# Sequence changes in a minibinder against MreB

The target is the rod shape-determining protein MreB from Enterovibrio.

Target sequence: MLSRFIYAYGNTLYIQMWSDRLRVFDGKTGRVFDERPQIAWKIGEQKEKQILAYGNGAEKFRNVNAVIISNPFSHPRSLISDYKAMQPLLRYAISKVVKTGLWMPRVQVILHPMEKVEGGVTELEKKALCDMAYNAGVKSAFVYWGDTLEETQLRRAQDSLSEL

Starting binder sequence: QEYNYSKDSPIYKRAMRVKKEIEEVPGSLKVALLFIDRALEKQPEEFLDKLLKKFEKLVEEERKKNQ

Backbone model:
């Protein structure tokens, strides 16, 4: 007898976001993405943009003609100020830790803004972070801004869910 | 589908008790708090019962490590 409960919690990703660092940890497999949150864009002659590289791989294009490097987390007051660049970056980061094909397992994410959270995270900011994740293809997202979660404990909790 | 359990319901009270136990144990079972909160929103009572049993066992294991 198949239990529909076993599909409630697939892989859980712990996503930590700093102005200069993006870390994605898969609690089920232990796979990690941990790179600078940047995108290299090639600017064509008619001003069209094409993504050349993400993360650390974008650095080799610094100072290359017709290439700009953007960091959607770099705004001085808010990490969530550039949704259009954040979506492809987040989608890329997730793809480095889980397969994103037609049979993608259920994925849920814990979104942890590590900076620019003085006084807490507002309901508007929570919605924006979650919507960004949903637009990146994630099925479930919620925001956490307390002390850093320990990866070993995430794996223990994830293992308990796998037995359900 | 979302669920909205009454704060007076036995399953909600059990979830809050387990969350309090998790908060009292040294170590980092805080991820379980997040899973419980999400399950209260998204899962039927039968799932919550099984989930809470698993996390009660995790709390017990953590308490033994700190003795």
């Amino acid at each position: 007898m198949l239990s529909r409960f076993i599909y409630a919690y697939g892989n859980t990703l712990y996503i930590q976001m700093w102005s200069d660092r993006l870390r994605v940890f898969d609690g089920k497999t232990g796979r990690v993405f941990d790179e600078r949150p940047q995108i290299a864009w090639k600017i064509g002659e008619q001003k069209e943009k094409q993504i050349l590289a993400y993360g650390n791989g974008a650095e080799k294009f610094r100072n290359v003609n017709a290439v700009i490097i953007s960091n959607p987390f770099s705004h001085p007051r808010s990490l969530i100020s550039d949704y259009k660049a954040m979506q492809p970056l987040l989608r890329y980061a997730i793809s480095k830790v889980v397969k994103t094909g037609l049979w993608m397992p259920r994925v849920q994410v814990i979104l942890h803004p590590m900076e620019k959270v003085e006084g807490g995270v507002t309901e508007l900011e929570k919605k924006a972070l979650c919507d960004m994740a949903y637009n990146a293809g994630v099925k479930s997202a919620f925001v956490y801004w307390g002390d850093t979660l320990e990866e070993t404990q995430l794996r223990r909790a994830q293992d308990s869910l796998s037995e359900l | 589908q979302e669920y909205n359990y009454s704060k007076d319901s036995p399953i909600y009270k059990r979830a809050m008790r387990v969350k309090k136990e998790i908060e009292e144990v040294p170590g980092s079972l805080k991820v379980a708090l997040l899973f419980i909160d999400r399950a209260l929103e998204k899962q039927p009572e039968e799932f919550l019962d099984k989930l809470l049993k698993k996390f009660e066992k995790l709390v017990e294991e953590e308490r033994k490590k700190n003795q």

All structures and binding outcomes described here are computational predictions, and none has been measured.

## 1. V31Y

Binder V31, in helix 2, packs against target L149, L154 and A157. Predicted affinity for V31Y is compromised relative to the starting design, which remains the baseline. The mutant cannot be placed reliably on the target, so its contacts are unknown. Tyrosine is probably too bulky for this hydrophobic patch.

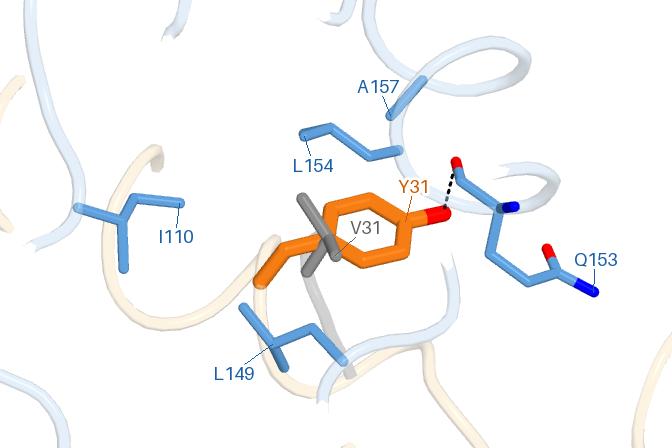
V31Y near target L149, Q153, L154 and A157, with the old side chain in gray, the new one in orange and target residues in blue. Here and below, any dashes link polar atoms that lie close in one sampled model; the text goes by what most predictions agree on, which may be fewer bonds.

## 2. F35N

Binder F35, in helix 2, lies against target Y9, T12, A157 and L161 and makes a backbone hydrogen bond to Y9. F35N is predicted to weaken binding greatly and is discarded. No dependable bound structure emerges. A small, polar asparagine is unlikely to replace the broad nonpolar surface of the ring.

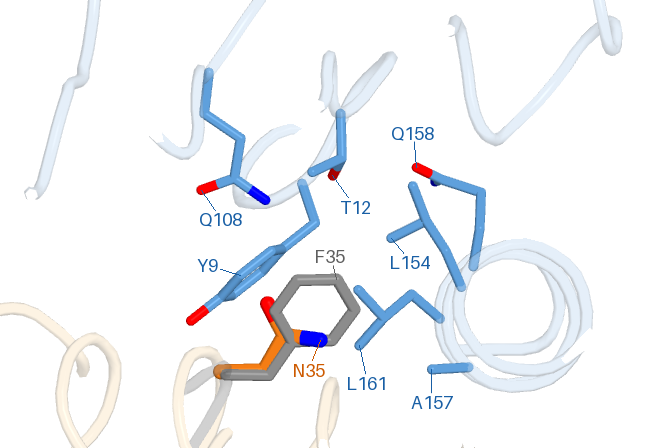
F35N laid onto the baseline pose, near target Y9, T12, L154, A157 and L161.

## 3. L34R+E46Y

Binder L34, in helix 2, rests on target F142, Y144 and L149, while binder E46, in helix 3, has no persistent contact. The mutant's computed affinity is far lower than the baseline's, and neither change is kept. Its binding mode is uncertain. Placing a charge against an aromatic and aliphatic patch is a plausible cause, although E46Y may also contribute.

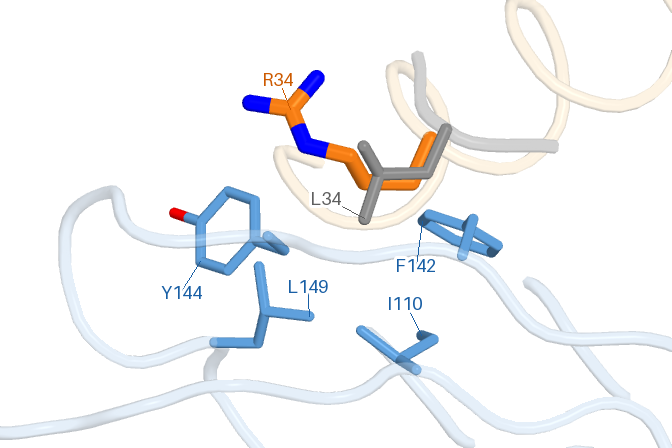
L34R beside target I110, F142, Y144 and L149.

## 4. K30S+A39L

In binder helix 2, K30 forms a salt bridge with target D147, and A39 makes a backbone hydrogen bond to target Y9. Predicted affinity for K30S+A39L is severely compromised, so the baseline stands. The modelled complex is too uncertain to assign contacts. Serine cannot retain the salt bridge and leucine may crowd the interface, but the effects cannot be separated.

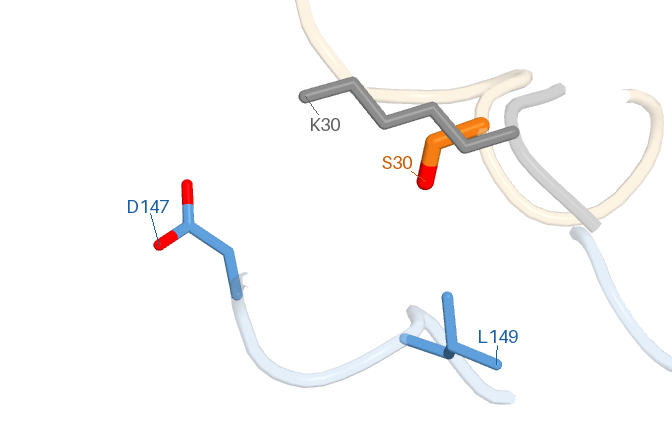
K30S beside target D147 and L149.

## 5. V31P

Binder V31 contacts target L149, L154 and A157 from near the beginning of helix 2. V31P strengthens modelled binding and becomes the baseline. Proline retains target L149 and L154 and exchanges A157 for Q153. Its compact, nonpolar ring may fit this patch more closely, and proline is often well tolerated in the first turn of a helix, where it can restrain the backbone.

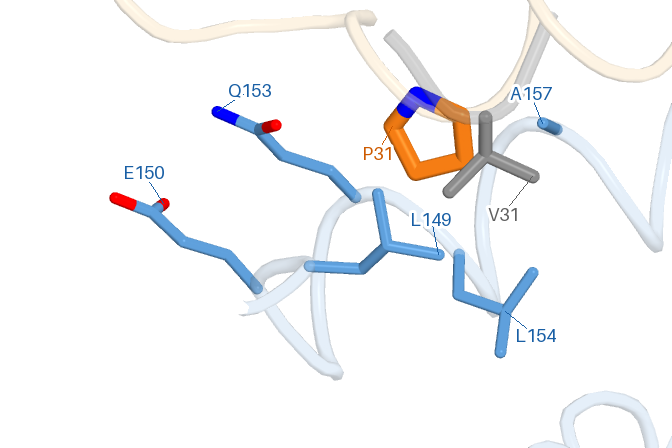
V31P among target L149, E150, Q153, L154 and A157.

## 6. G27N+L29Y

In the binder loop before helix 2, G27 only grazes target Q153, and L29 leans on target R156. The mutant has higher predicted affinity than the baseline, and both changes are carried forward. Binder N27 still makes only marginal contact with target Q153, whereas Y29 packs against both Q153 and R156. The wider coverage of these long polar side chains may help, but neither change is tested alone.

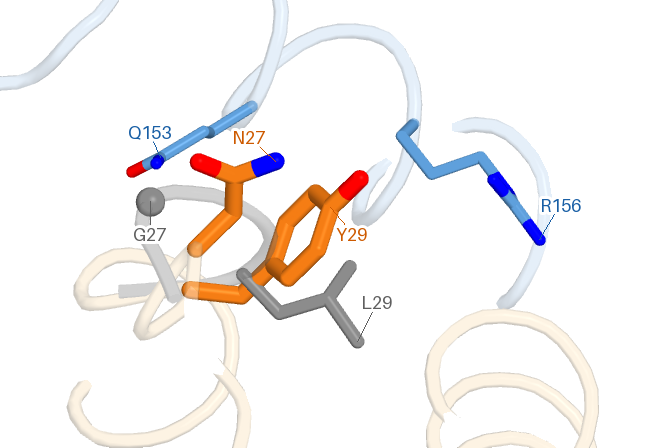
G27N+L29Y beside target Q153 and R156.

## 7. K53E

Binder K53, in helix 3, makes no sustained contact with the target. Computed affinity for K53E is improved, and the change joins the baseline. E53 also stays clear of the target. Elsewhere, binder N27 gains a hydrogen bond to target Q153, while target R156 loses both its salt bridge with binder E62 and its proximity to the like-charged binder K65. The charge reversal may act indirectly, as contacts at position 53 do not explain the result.

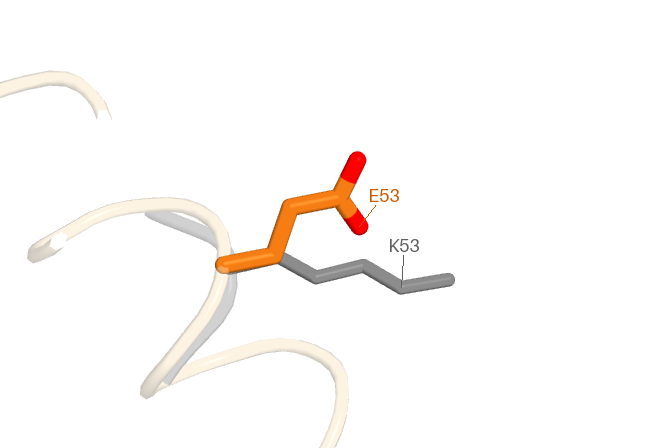
K53E, with no target residue close enough to be drawn.

## 8. E61K

Binder E61, in helix 3, forms a salt bridge with target R156. E61K is expected to weaken binding and is not retained. K61 finds no stable partner on the target. Target R156 pairs with binder E62 instead and lies near binder K65, and binder N27 loses its hydrogen bond to target Q153. An acidic side chain probably suits position 61 because it complements the arginine's charge.

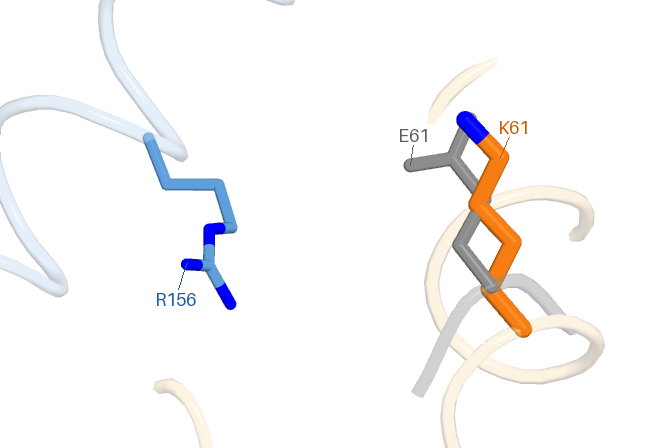
E61K beside target R156.

## 9. P31V+F47K

Binder P31 touches target L149, Q153 and L154, and binder F47, in helix 3, packs against target Y9 and L164. Predicted affinity is much lower than that of the baseline, which is kept. V31 reaches only target L154, K47 lies against target R4, and binder L51 and F55 lose contact with target L164 and S160, respectively. Reversing the earlier proline change and replacing an aromatic ring with a charged side chain may both contribute.

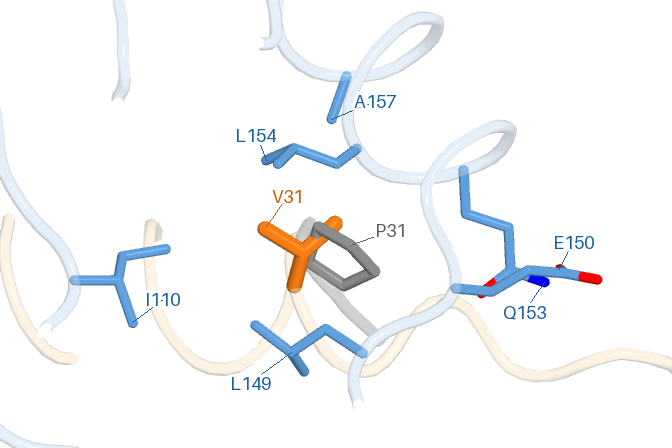
P31V among target L149, E150, Q153, L154 and A157.

## 10. Y29P+F55Y

Binder loop residue Y29 lies against target Q153 and R156, and binder F55, in helix 3, against target A157 and S160. Modelled affinity for Y29P+F55Y is essentially unaltered, and the baseline stays. Both new residues keep those partners, and Y55 adds a hydrogen bond to the backbone of target A157. Among other shifts, target R156 gains a backbone hydrogen bond with binder N27 but loses contact with binder L58, and target Q153 loses its hydrogen bonds with binder N27 and S28. Gains and losses may roughly cancel.

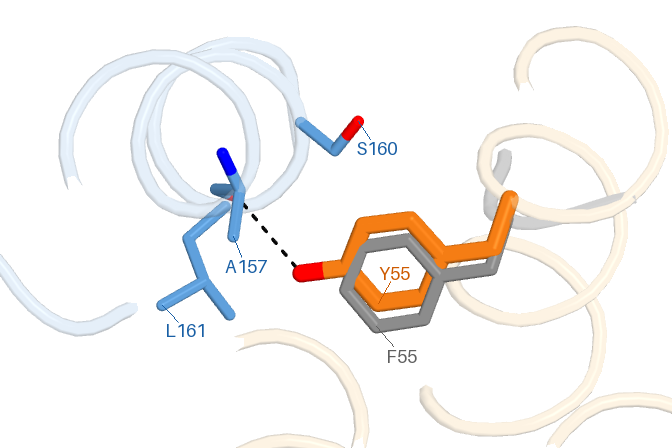
F55Y, from the double mutant, beside target A157, S160 and L161.

## 11. Y29F

Y29F removes the hydroxyl from the binder ring that contacts target Q153 and R156. The change weakens predicted binding and is dropped. F29 touches the same residues, while binder E62 pairs with target R156 and binder K65 brings a like charge close to it. The hydroxyl may help an aromatic ring sit in these polar surroundings, but the contacts offer no clear explanation.

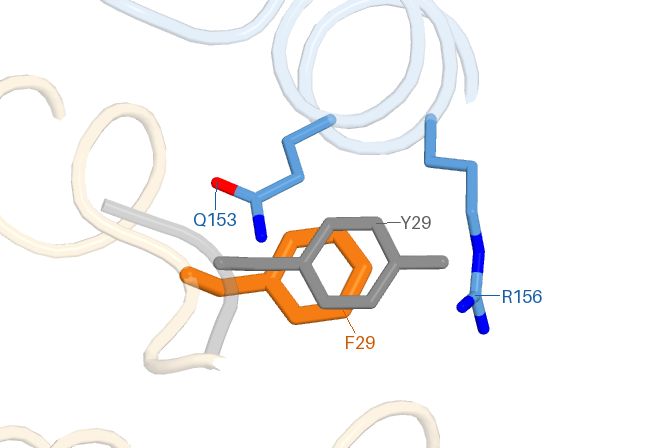
Y29F beside target Q153 and R156.

## 12. Y29E

Y29E places an acid where binder Y29 rests on target Q153 and R156. The mutant's computed affinity is far below the baseline's, so tyrosine stays. E29 keeps contact with target Q153 and forms a salt bridge with target R156. That arginine loses binder E61, pairs with binder E62 and lies near binder K65. The new acid may compete with E61 while giving up the ring's packing against the arginine.

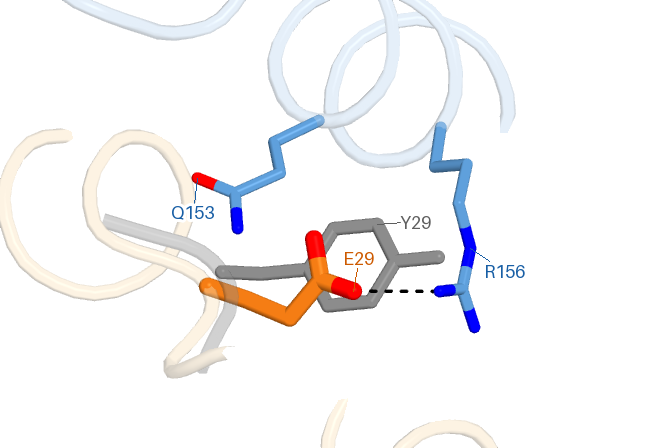
Y29E beside target Q153 and R156.

## 13. K54Q

Binder K54, in helix 3, forms a salt bridge with target E163 and touches target L164. Predicted affinity for K54Q is about the same, and the change is not adopted. Q54 packs against target S160 and E163 without the charge pairing. This salt bridge near the end of the target chain probably contributes little, or the new packing compensates for it.

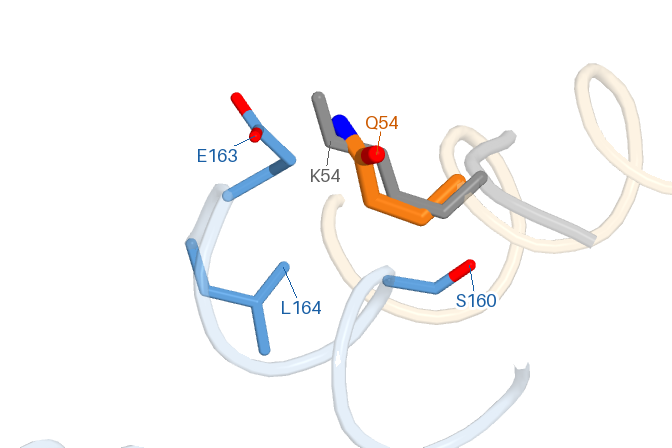
K54Q beside target S160, E163 and L164.

## 14. R38V

Binder R38, in helix 2, hydrogen bonds to target S140 and the backbone of A141, and lies against F142 on the same strand. R38V is predicted to weaken binding sharply and is discarded. Valine touches target F5 and F142 but makes no hydrogen bonds to the strand. Nonpolar contact apparently cannot substitute for arginine's reach and hydrogen bond donors.

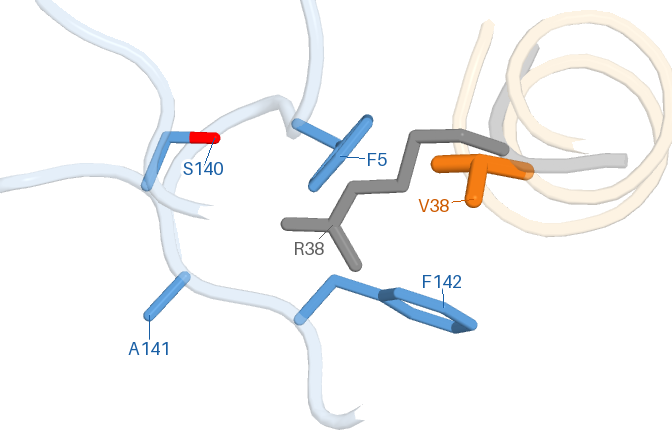
R38V beside target F5, S140, A141 and F142.

## 15. F55Y

Binder F55, which contacts target A157 and S160, is now changed alone. The mutant's expected affinity is similar to that of the baseline, which is retained. Y55 preserves the packing and hydrogen bonds to the backbone of target A157, and binder K54 gains contact with target S160. The new bond may only repay the cost of taking the hydroxyl out of water. The result also suggests that Y29P is roughly neutral in mutant 10, so position 29 need not be aromatic.

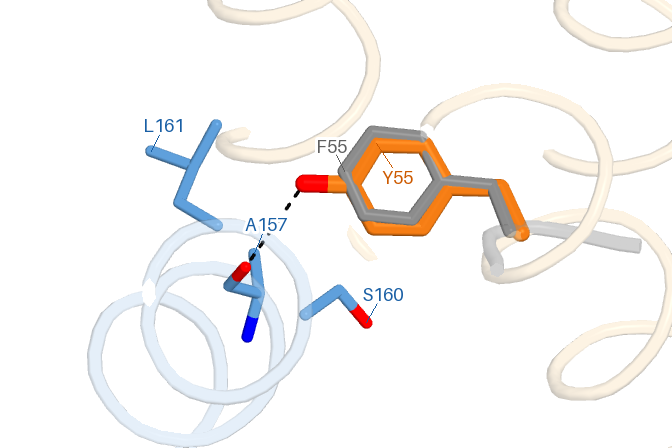
F55Y beside target A157, S160 and L161.

## 16. P31Y+Q43M

Binder P31 packs against target L149, Q153 and L154, while binder loop residue Q43 only brushes target Y9. Computed affinity for P31Y+Q43M is heavily compromised, and neither change is kept. Y31 hydrogen bonds to the backbone of target Q153 and L154 and reaches A157 but leaves L149, and M43 touches target Y7. Binder L34 loses target F142, and binder N27 and S28 lose their hydrogen bonds to target Q153. Crowding by tyrosine would agree with mutant 1, although an effect of Q43M cannot be excluded.

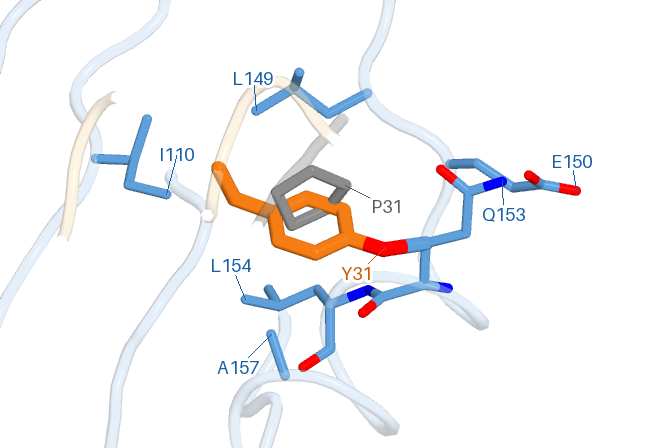
P31Y among target L149, E150, Q153, L154 and A157.

## 17. F47L

Binder F47, in helix 3, spans target Y9 and L164. F47L greatly weakens modelled binding, and the baseline is unchanged. Leucine makes only glancing contact with target R4. Binder L51 also loses target L164, and binder N27 loses its hydrogen bond to target Q153. Hydrophobicity alone appears insufficient here. The ring's size and shape may hold this end of the interface together, consistent with the similar losses in mutant 9.

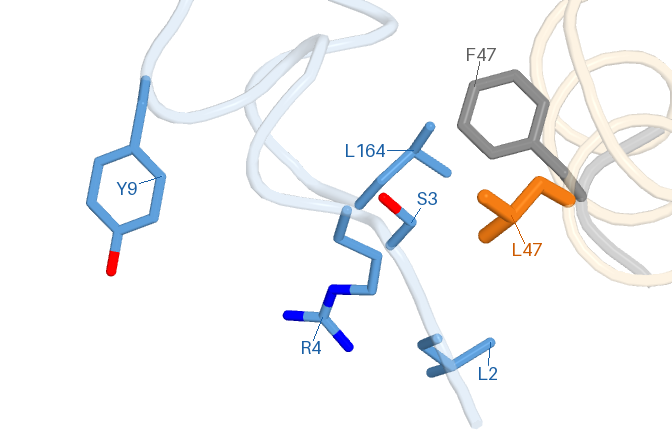
F47L near target R4, Y9 and L164.

## Final design and interface preferences

The best design is mutant 7, which carries G27N+L29Y+V31P+K53E. It is predicted to bind far better than the starting design, and its interface is modelled with confidence.

Final binder sequence: QEYNYSKDSPIYKRAMRVKKEIEEVPNSYKPALLFIDRALEKQPEEFLDKLLEKFEKLVEEERKKNQ

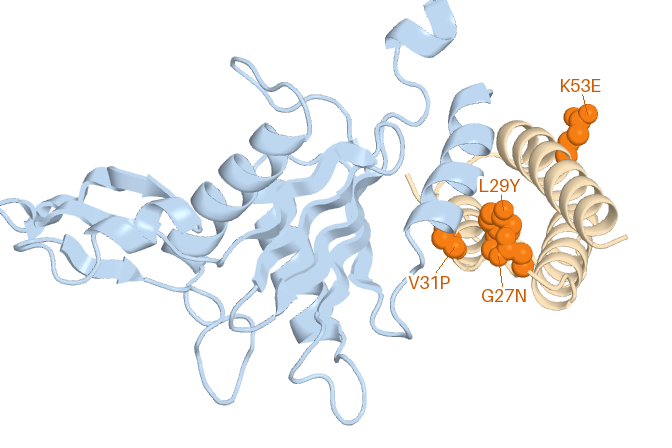
The whole final complex, with the target in pale blue, the binder in pale orange and the side chains that differ from the start as orange spheres.

The predictions favor a nonpolar core on binder helix 2: a compact proline at 31 against target L149, Q153 and L154, leucine at 34 against target F142, Y144 and L149, and phenylalanine at 35 against target T12, L154, A157 and L161. They also favor arginine at binder position 38, to hydrogen bond with the target strand at S140 and A141, and phenylalanine at 47, to span target Y9 and L164.

Around this core, the preferred binder has tyrosine at 29 against target Q153 and R156, although proline appears tolerated, and an acid at 61 facing target R156. Glutamate at binder position 53 helps without direct contact. Binder N27 and K30 pair with target Q153 and D147, respectively, but their individual value is untested. Binder positions 54 and 55 accept glutamine and tyrosine, respectively, with no predicted gain.

In the binder, the predictions disfavor a bulky ring at 31, a small polar residue at 35, valine at 38, loss of the ring at 47, glutamate or phenylalanine at 29, and positive charge at 61 and possibly 34. A new hydrogen bond or salt bridge is not expected to help when it comes at the expense of existing packing.